Nanobody replacements against an MftR C-terminal domain

The binder covers a stretch of helix and two neighbouring loops on an MftR C-terminal domain-containing protein from Thermomonosporaceae. This surface mixes nonpolar side chains with a histidine, an arginine and aspartates. Nothing here is measured: all structures and outcomes come from computational prediction.

Target sequence: MNDIKTRRLQARGRVPTAVHTALVDQLEQEIERKLLTPLSLLLDEGHAAGAVRLARRQLAADAQMWAAQLLGPDEELAVTLAHRLLAALYADGFEVPLSWWRTPLGRVIARRIGHPSADSVSRTVAGAMLGITRQGVQDLINRGKLARHPDGGVSVASVRERINRTWLQDSHEAAGCGH

Starting nanobody, numbered sequentially along the chain: QVQLVESGGGLVQAGGSLRLSCAASGRTFEDFAIGWFRQAPGKEREIVGAIRGLAGTTYYADSVRGRVTISRDYAQNTVYLQMNSLKPEDTAVYYCAAPSKLFVKDYYRESSYAYWGQGTQVTVSS

Structure prediction before any mutation:
Amino acid sequence: MNDIKTRRLQARGRVPTAVHTALVDQLEQEIERKLLTPLSLLLDEGHAAGAVRLARRQLAADAQMWAAQLLGPDEELAVTLAHRLLAALYADGFEVPLSWWRTPLGRVIARRIGHPSADSVSRTVAGAMLGITRQGVQDLINRGKLARHPDGGVSVASVRERINRTWLQDSHEAAGCGH
Amino acid sequence: QVQLVESGGGLVQAGGSLRLSCAASGRTFEDFAIGWFRQAPGKEREIVGAIRGLAGTTYYADSVRGRVTISRDYAQNTVYLQMNSLKPEDTAVYYCAAPSKLFVKDYYRESSYAYWGQGTQVTVSS
């Protein structure tokens, strides 16, 4: 009992550098595309260009810290930050392609929050969140490993629970394997 | 969990003003919508207004438009409902509410809200 709980906490604190770097890259790209580039186009006169360059540098540094917090062991901090970033980057509403769920940020959101606007999703969306096919989702439902929502869709809570169980197992196996 | 506490209710003469407060704990609300609802005796609970997200976009029901203002104090994590030109028909228990989801399609509908305060009584006398 004690070893399993201790390893889960320790495994959660040991995030591979490649995962962190990929998340930083995505955060920088999303911030640039959605915030900085539009601002640069609107404020390309005189001193405003300098302010945008300074903001770009500061936000690049902040993205490093945010990635560490999103991936880090403090669940409350990670969830609070995830909500803040979603609010800033998806202000017009949360509409993402299926492929988004497999991005570094999409994986963090699915794990920490689930789905930021829904309690129930289609099997196709649940599959994207889990990294499996729509039929794979149905197979898990048939085996009682995922739950239906009362509205007939797939329960986001059950999807999130499965993501977190898999995350702990993968982290445990990675830590046990060594390099 | 999220806990919401309303305050500032009381007895006021018609034509008067009152400011209600909604204090939140357990979650930073600056990113989430907050709604104000009221329930008069023998009536269904109805929307008064709402404030959405960081942009602070507001909605007001037609019955109160022009007489109420919703504002947010981000430092205090508090939302206010300022009511002016109060009428006897404004007599009700007033509730603040918060959704469970960051993105809410219809933030003026009661079904979009998961967390509710216990309410504060407002009584407007003739």

Each variant is compared with the working design, the best so far. Replaced residues always belong to the binder.

1. Problem: Should I expect tyrosine in place of Phe103 to boost binding? Solution: No, expect a steep decline. In CDR3, Phe103 nestles among the target's Leu86, Tyr90, Phe94, Pro116 and Ser117. Tyrosine adds only a hydroxyl, yet the variant has no reliable placement, which the contacts do not explain.

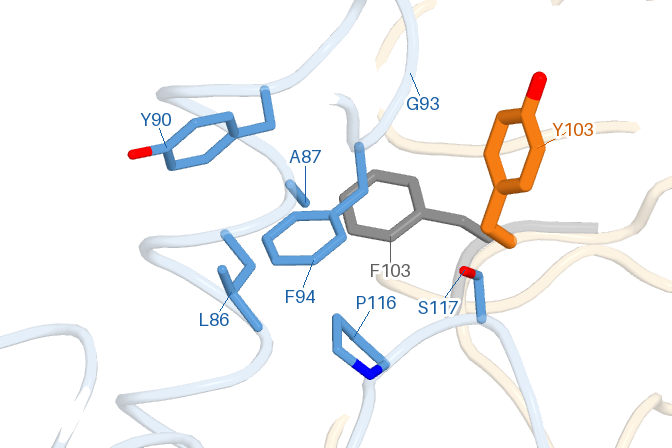
Tyrosine in place of Phe103, overlaid on the earlier pose near target Leu86, Tyr90 and Phe94, with the old side chain gray, the new orange and the target blue. Each close-up shows one of several predicted models, with close polar atoms joined by dashes; some don't hold up in repeat predictions, and the text doesn't count them.

2. Problem: Is the interaction likely to be reinforced by tryptophan in place of Leu54? Solution: No, likely badly undermined. Leu54, in CDR2, only grazes the target's Arg84 and Ala87. With tryptophan the model settles on no arrangement; the double ring may be hard to accommodate here.

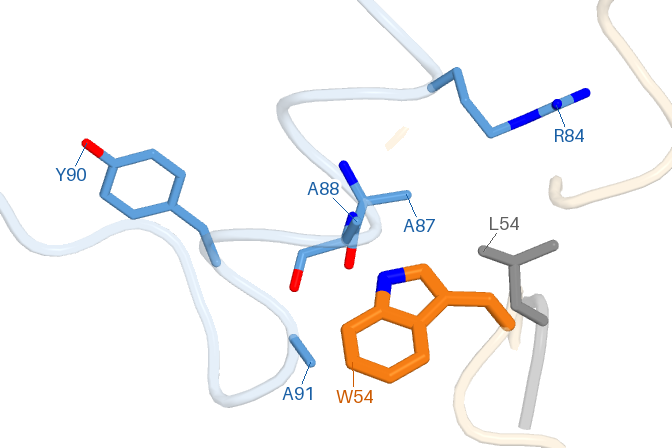
Tryptophan in place of Leu54, overlaid on the earlier pose near target Arg84 and Ala87.

3. Problem: Is predicted binding lower or higher with tyrosine in place of Lys101 and histidine in place of Phe103? Solution: Much lower. Lys101, in CDR3, forms a salt bridge with the target's Asp119 and hydrogen bonds to the backbone of His115 and Ala118. Tyrosine lacks its charge and histidine is more polar than phenylalanine, so either could account for the uncertain pose.

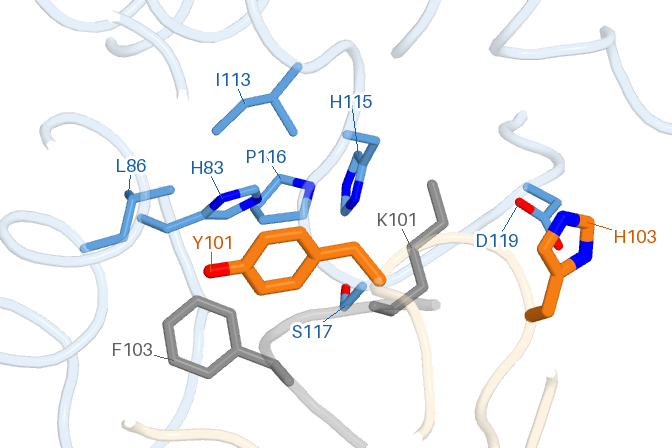
Tyrosine in place of Lys101 and histidine in place of Phe103, overlaid on the earlier pose near target Leu86, Pro116 and Asp119.

4. Problem: Is the variant with serine in place of Lys101 a stronger binder in the model? Solution: No, it is predicted to be far weaker, with no dependable pose. Serine is short and neutral, so it probably can neither lie along the target's Pro116 to Asp119 as lysine does nor pair with the aspartate.

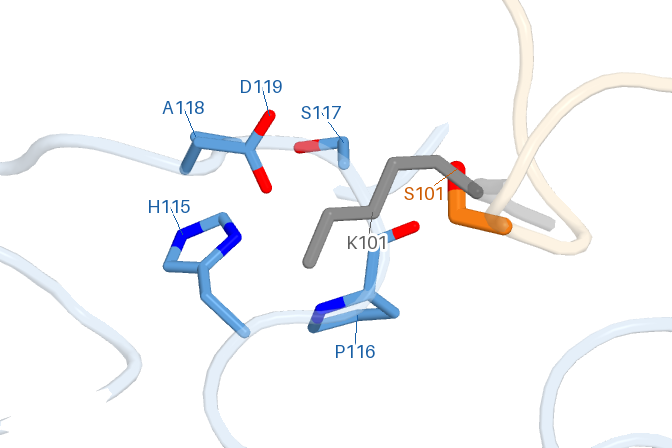
Serine in place of Lys101, overlaid on the earlier pose near target His115 to Asp119.

5. Problem: What is the expected affinity change with threonine in place of Leu102? Solution: A large decrease. This CDR3 leucine rests against the target's His83, Leu86 and Ala87, while its backbone hydrogen bonds to Pro116. The variant cannot be placed with confidence, perhaps because the shorter, more polar threonine leaves that patch poorly covered.

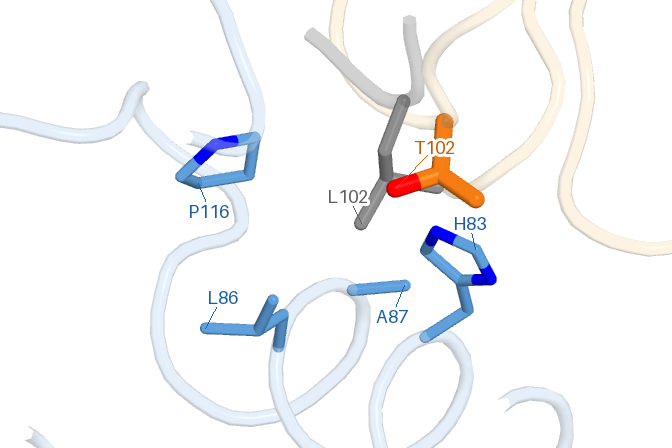
Threonine in place of Leu102, overlaid on the earlier pose near target His83, Leu86 and Ala87.

6. Problem: Are lysine in place of Asp31 and proline in place of Leu102 predicted to harm or help the complex? Solution: To harm it greatly. Asp31, in CDR1, forms a salt bridge with the target's Arg84, which lysine might repel. Proline lacks both leucine's reach and a backbone NH. No trustworthy pose emerges, and the two effects cannot be separated.

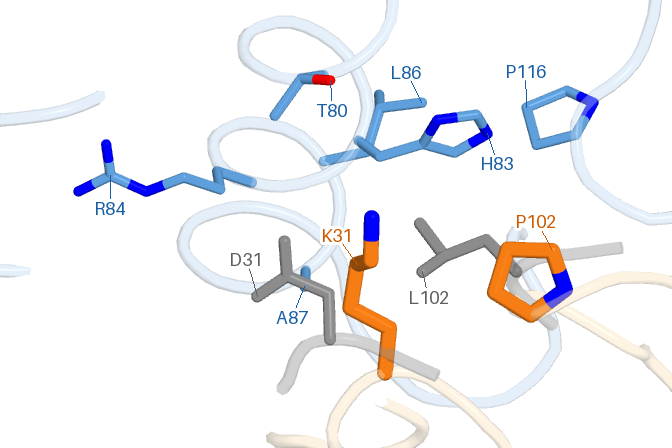
Lysine in place of Asp31 and proline in place of Leu102, near target Arg84, Leu86 and Pro116.

7. Problem: Should I expect arginine in place of Asp31 and isoleucine in place of Phe103 to boost binding? Solution: No, expect a sharp decline. Arginine brings positive charge toward the target's Arg84, and isoleucine removes the ring beside its Tyr90 and Phe94. Either may leave the pose unresolved. The starting sequence remains the working design.

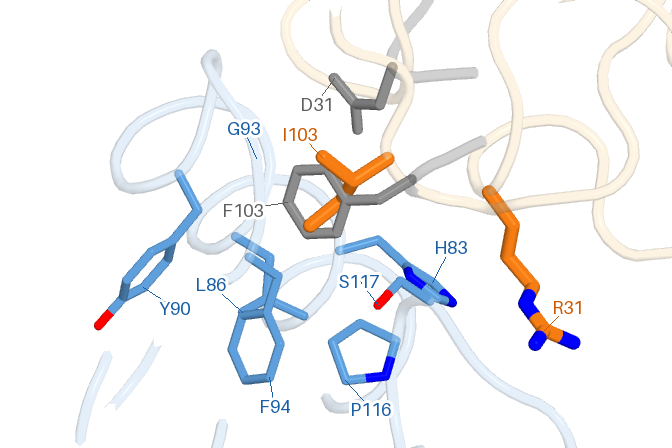
Arginine in place of Asp31 and isoleucine in place of Phe103, near target His83, Tyr90 and Phe94.

8. Problem: Is the interaction likely to be reinforced by methionine in place of Asp31? Solution: Yes, likely reinforced. Methionine gives up the salt bridge but still touches the target's Arg84 and Ala87 and adds His83, while the binder's Glu30 stops packing against Arg84. Nonpolar contact with the helix seems worth more here than the charge pair. Met31 is carried forward.

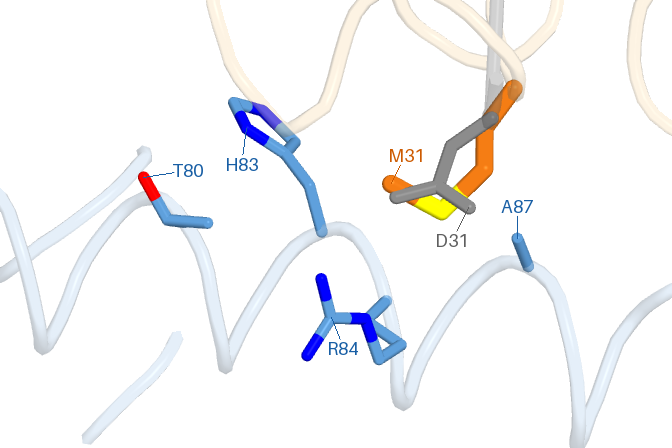
Methionine in place of Asp31, near target His83, Arg84 and Ala87.

9. Problem: Is predicted binding lower or higher with valine in place of Met31 and tyrosine in place of Phe103? Solution: Higher. Valine keeps the target's His83 and Ala87 but leaves Arg84. Tyr103 occupies the phenylalanine's site and adds a hydrogen bond to the backbone of target Leu86. Both are kept, though neither can be credited alone. Tyrosine fares badly in variant 1, so its effect apparently depends on the residue at 31.

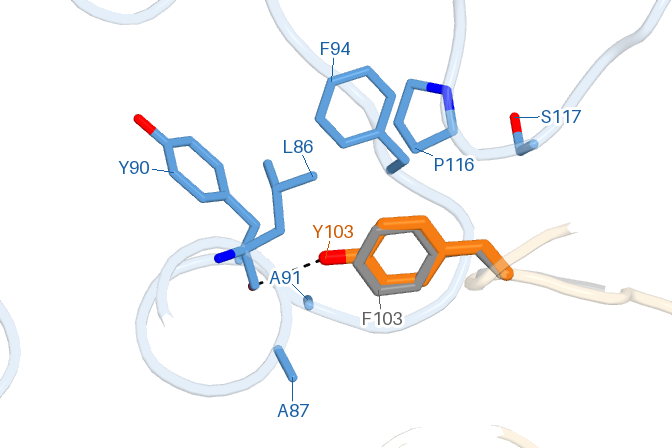
Tyrosine in place of Phe103, near target Leu86, Tyr90 and Phe94.

10. Problem: Is the variant with proline in place of Gly26 and glycine in place of Ala55 a stronger binder in the model? Solution: Yes, predicted stronger, and both join the working design. Pro26, in CDR1, makes a new contact with the target's Glu76, while position 55 in CDR2 has no lasting contact before or after. The binder's Thr28 gains a hydrogen bond to target His83 and Tyr103 reaches target Gly93, although the binder's Arg27 nears the like-charged Arg84. Altered loop shape may be responsible.

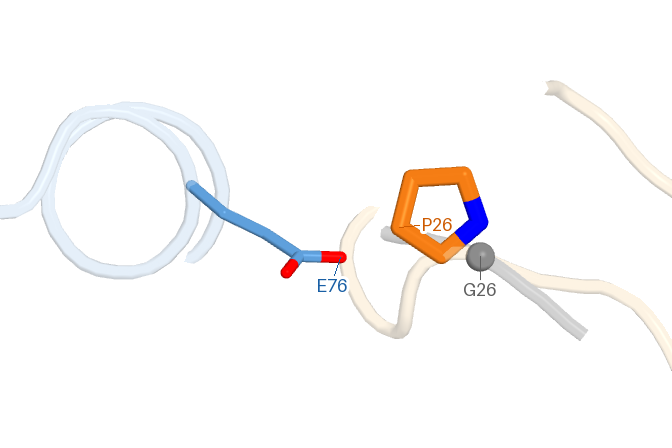
Proline in place of Gly26, near target Glu76.

11. Problem: What is the expected affinity change with serine in place of Thr28 and tyrosine in place of Leu54? Solution: None to speak of, so neither is kept. Serine loses the hydrogen bond to the target's His83 but touches Val79, Thr80 and His83. Tyrosine extends from target Ala87 to Ala91, while the binder's Leu102 leaves Ala87. Gains and losses may cancel.

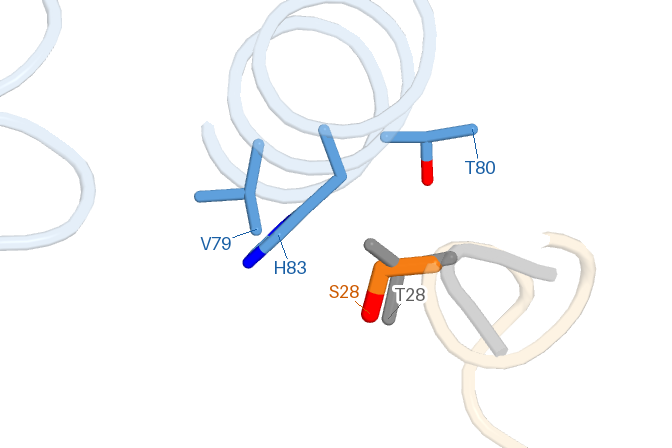
Serine in place of Thr28, near target Val79, Thr80 and His83.

12. Problem: Is leucine in place of Glu30 predicted to harm or help the complex? Solution: To harm it severely. Glu30, in CDR1, forms a salt bridge with the target's Arg84, whereas leucine finds no stable contact. The binder's Arg27 also slips off target Thr80. With Asp31 gone, this acid is probably the main counterweight to Arg84.

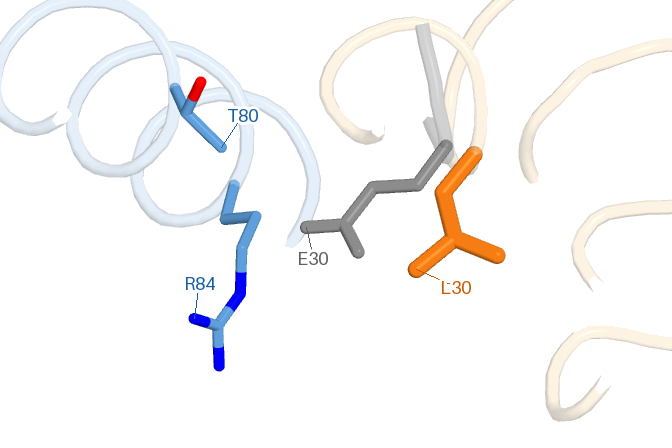
Leucine in place of Glu30, near target Thr80 and Arg84.

13. Problem: Should I expect proline in place of Leu54 to boost binding? Solution: Yes, a boost is likely. Proline touches the target's Ala91 as well as Ala87, although the binder's Leu102 loses Ala87. Tyrosine makes the same contacts in variant 11 without a net gain, so proline's compact, rigid ring may be what matters. Pro54 is carried forward.

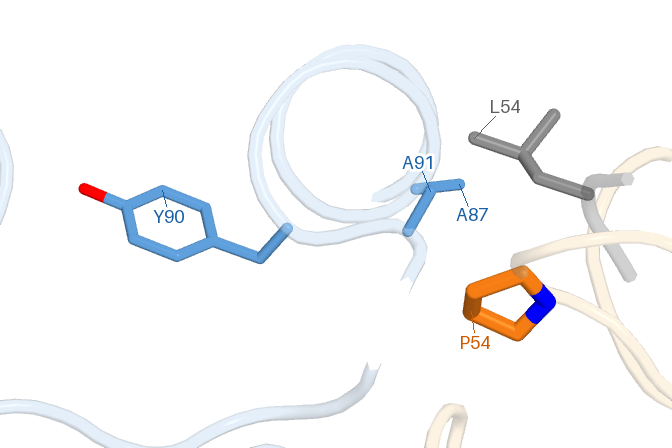
Proline in place of Leu54, with the old binder overlaid on the new pose, near target Ala87 and Ala91.

14. Problem: Is the interaction likely to be reinforced by arginine in place of Pro54 and phenylalanine in place of Tyr103? Solution: No, likely undermined. Arginine merely brushes the target's Ala87 and Tyr90 to Asp92. Phenylalanine stays in the site but loses tyrosine's hydrogen bonds to the backbone of target Leu86 and Tyr90. A new salt bridge from the binder's Arg52 to target Asp92 apparently cannot compensate.

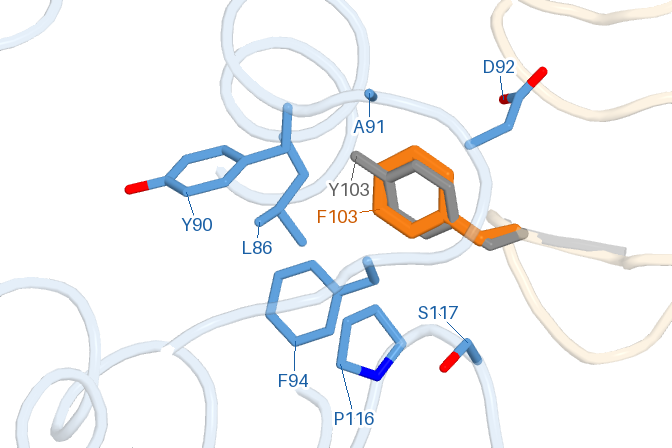
Phenylalanine in place of Tyr103, near target Leu86, Tyr90 and Phe94.

15. Problem: Is predicted binding lower or higher with lysine in place of Arg27 and tyrosine in place of Arg52? Solution: Much lower. Arg27 leans on the target's Thr80, and Arg52, in CDR2, hydrogen bonds to the target backbone at Ala91 and Asp92. Neither replacement holds a contact. The binder's Thr28 and Val31 also lose target His83, and new contacts from its Phe32 and Gly55 seem insufficient. Either replacement could be responsible.

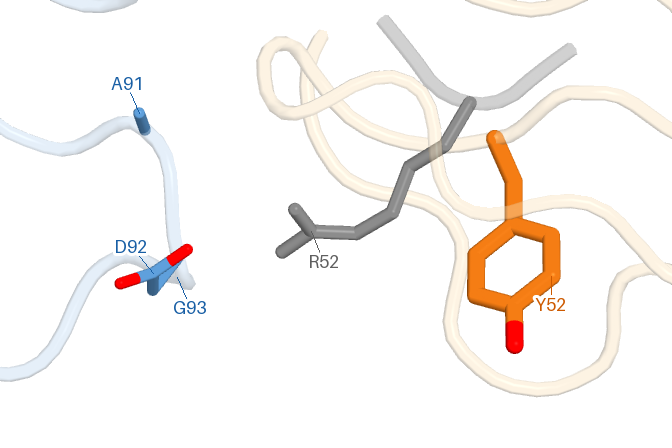
Tyrosine in place of Arg52, near target Ala91, Asp92 and Gly93.

16. Problem: Is the variant with isoleucine in place of Glu30 a stronger binder in the model? Solution: No, it is predicted to be weaker. Isoleucine only skims the target's Arg84, and the binder's Arg27 again leaves target Thr80. As with leucine, nonpolar bulk seems a poor substitute for the salt bridge.

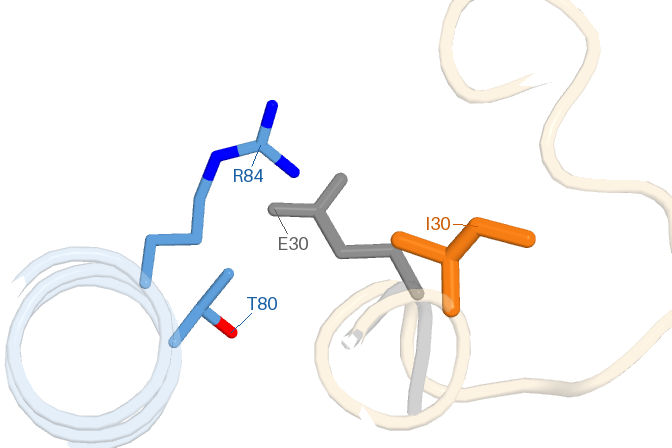
Isoleucine in place of Glu30, near target Thr80 and Arg84.

17. Problem: What is the expected affinity change with phenylalanine in place of Thr28? Solution: Essentially none, so threonine stays. The ring trades contact with the target's Thr80 and the hydrogen bond to His83 for packing against Val79 and His83, apparently an even exchange.

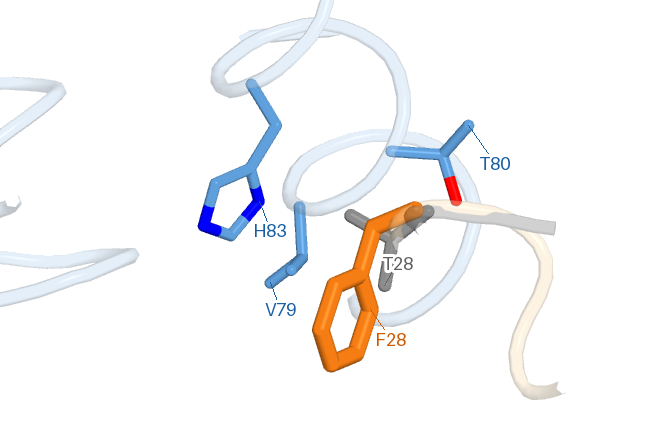
Phenylalanine in place of Thr28, near target Val79, Thr80 and His83.

The best design overall is variant 13, carrying Pro26, Val31, Pro54, Gly55 and Tyr103. It is predicted to bind far better than the start, with a confidently modelled interface.

Final sequence: QVQLVESGGGLVQAGGSLRLSCAASPRTFEVFAIGWFRQAPGKEREIVGAIRGPGGTTYYADSVRGRVTISRDYAQNTVYLQMNSLKPEDTAVYYCAAPSKLYVKDYYRESSYAYWGQGTQVTVSS

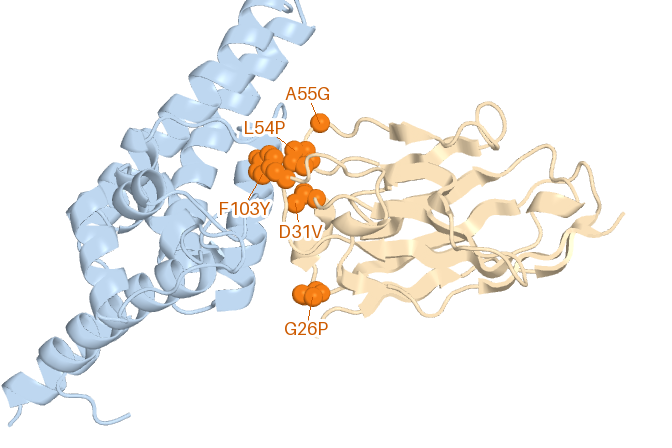
The final complex, target pale blue and binder pale orange, with side chains that differ from the start as orange spheres.

On this target, the predictions favor a CDR3 anchor: Lys101 for the target's Asp119 and nearby backbone, Leu102 for its His83 and Leu86, and an aromatic ring at 103 between its Leu86, Tyr90 and Phe94, with tyrosine working alongside Val31. Along the helix, they favor an acid at binder position 30 facing target Arg84 and a nonpolar residue at 31, while 28 is tolerant. Near target Ala91, they favor proline at 54. Arg27 and Arg52 seem worth keeping, although they are only tested together. The predictions argue against losing the charge at 30 or 101, shortening Leu102, tryptophan at 54 and, less certainly, positive charge at 31.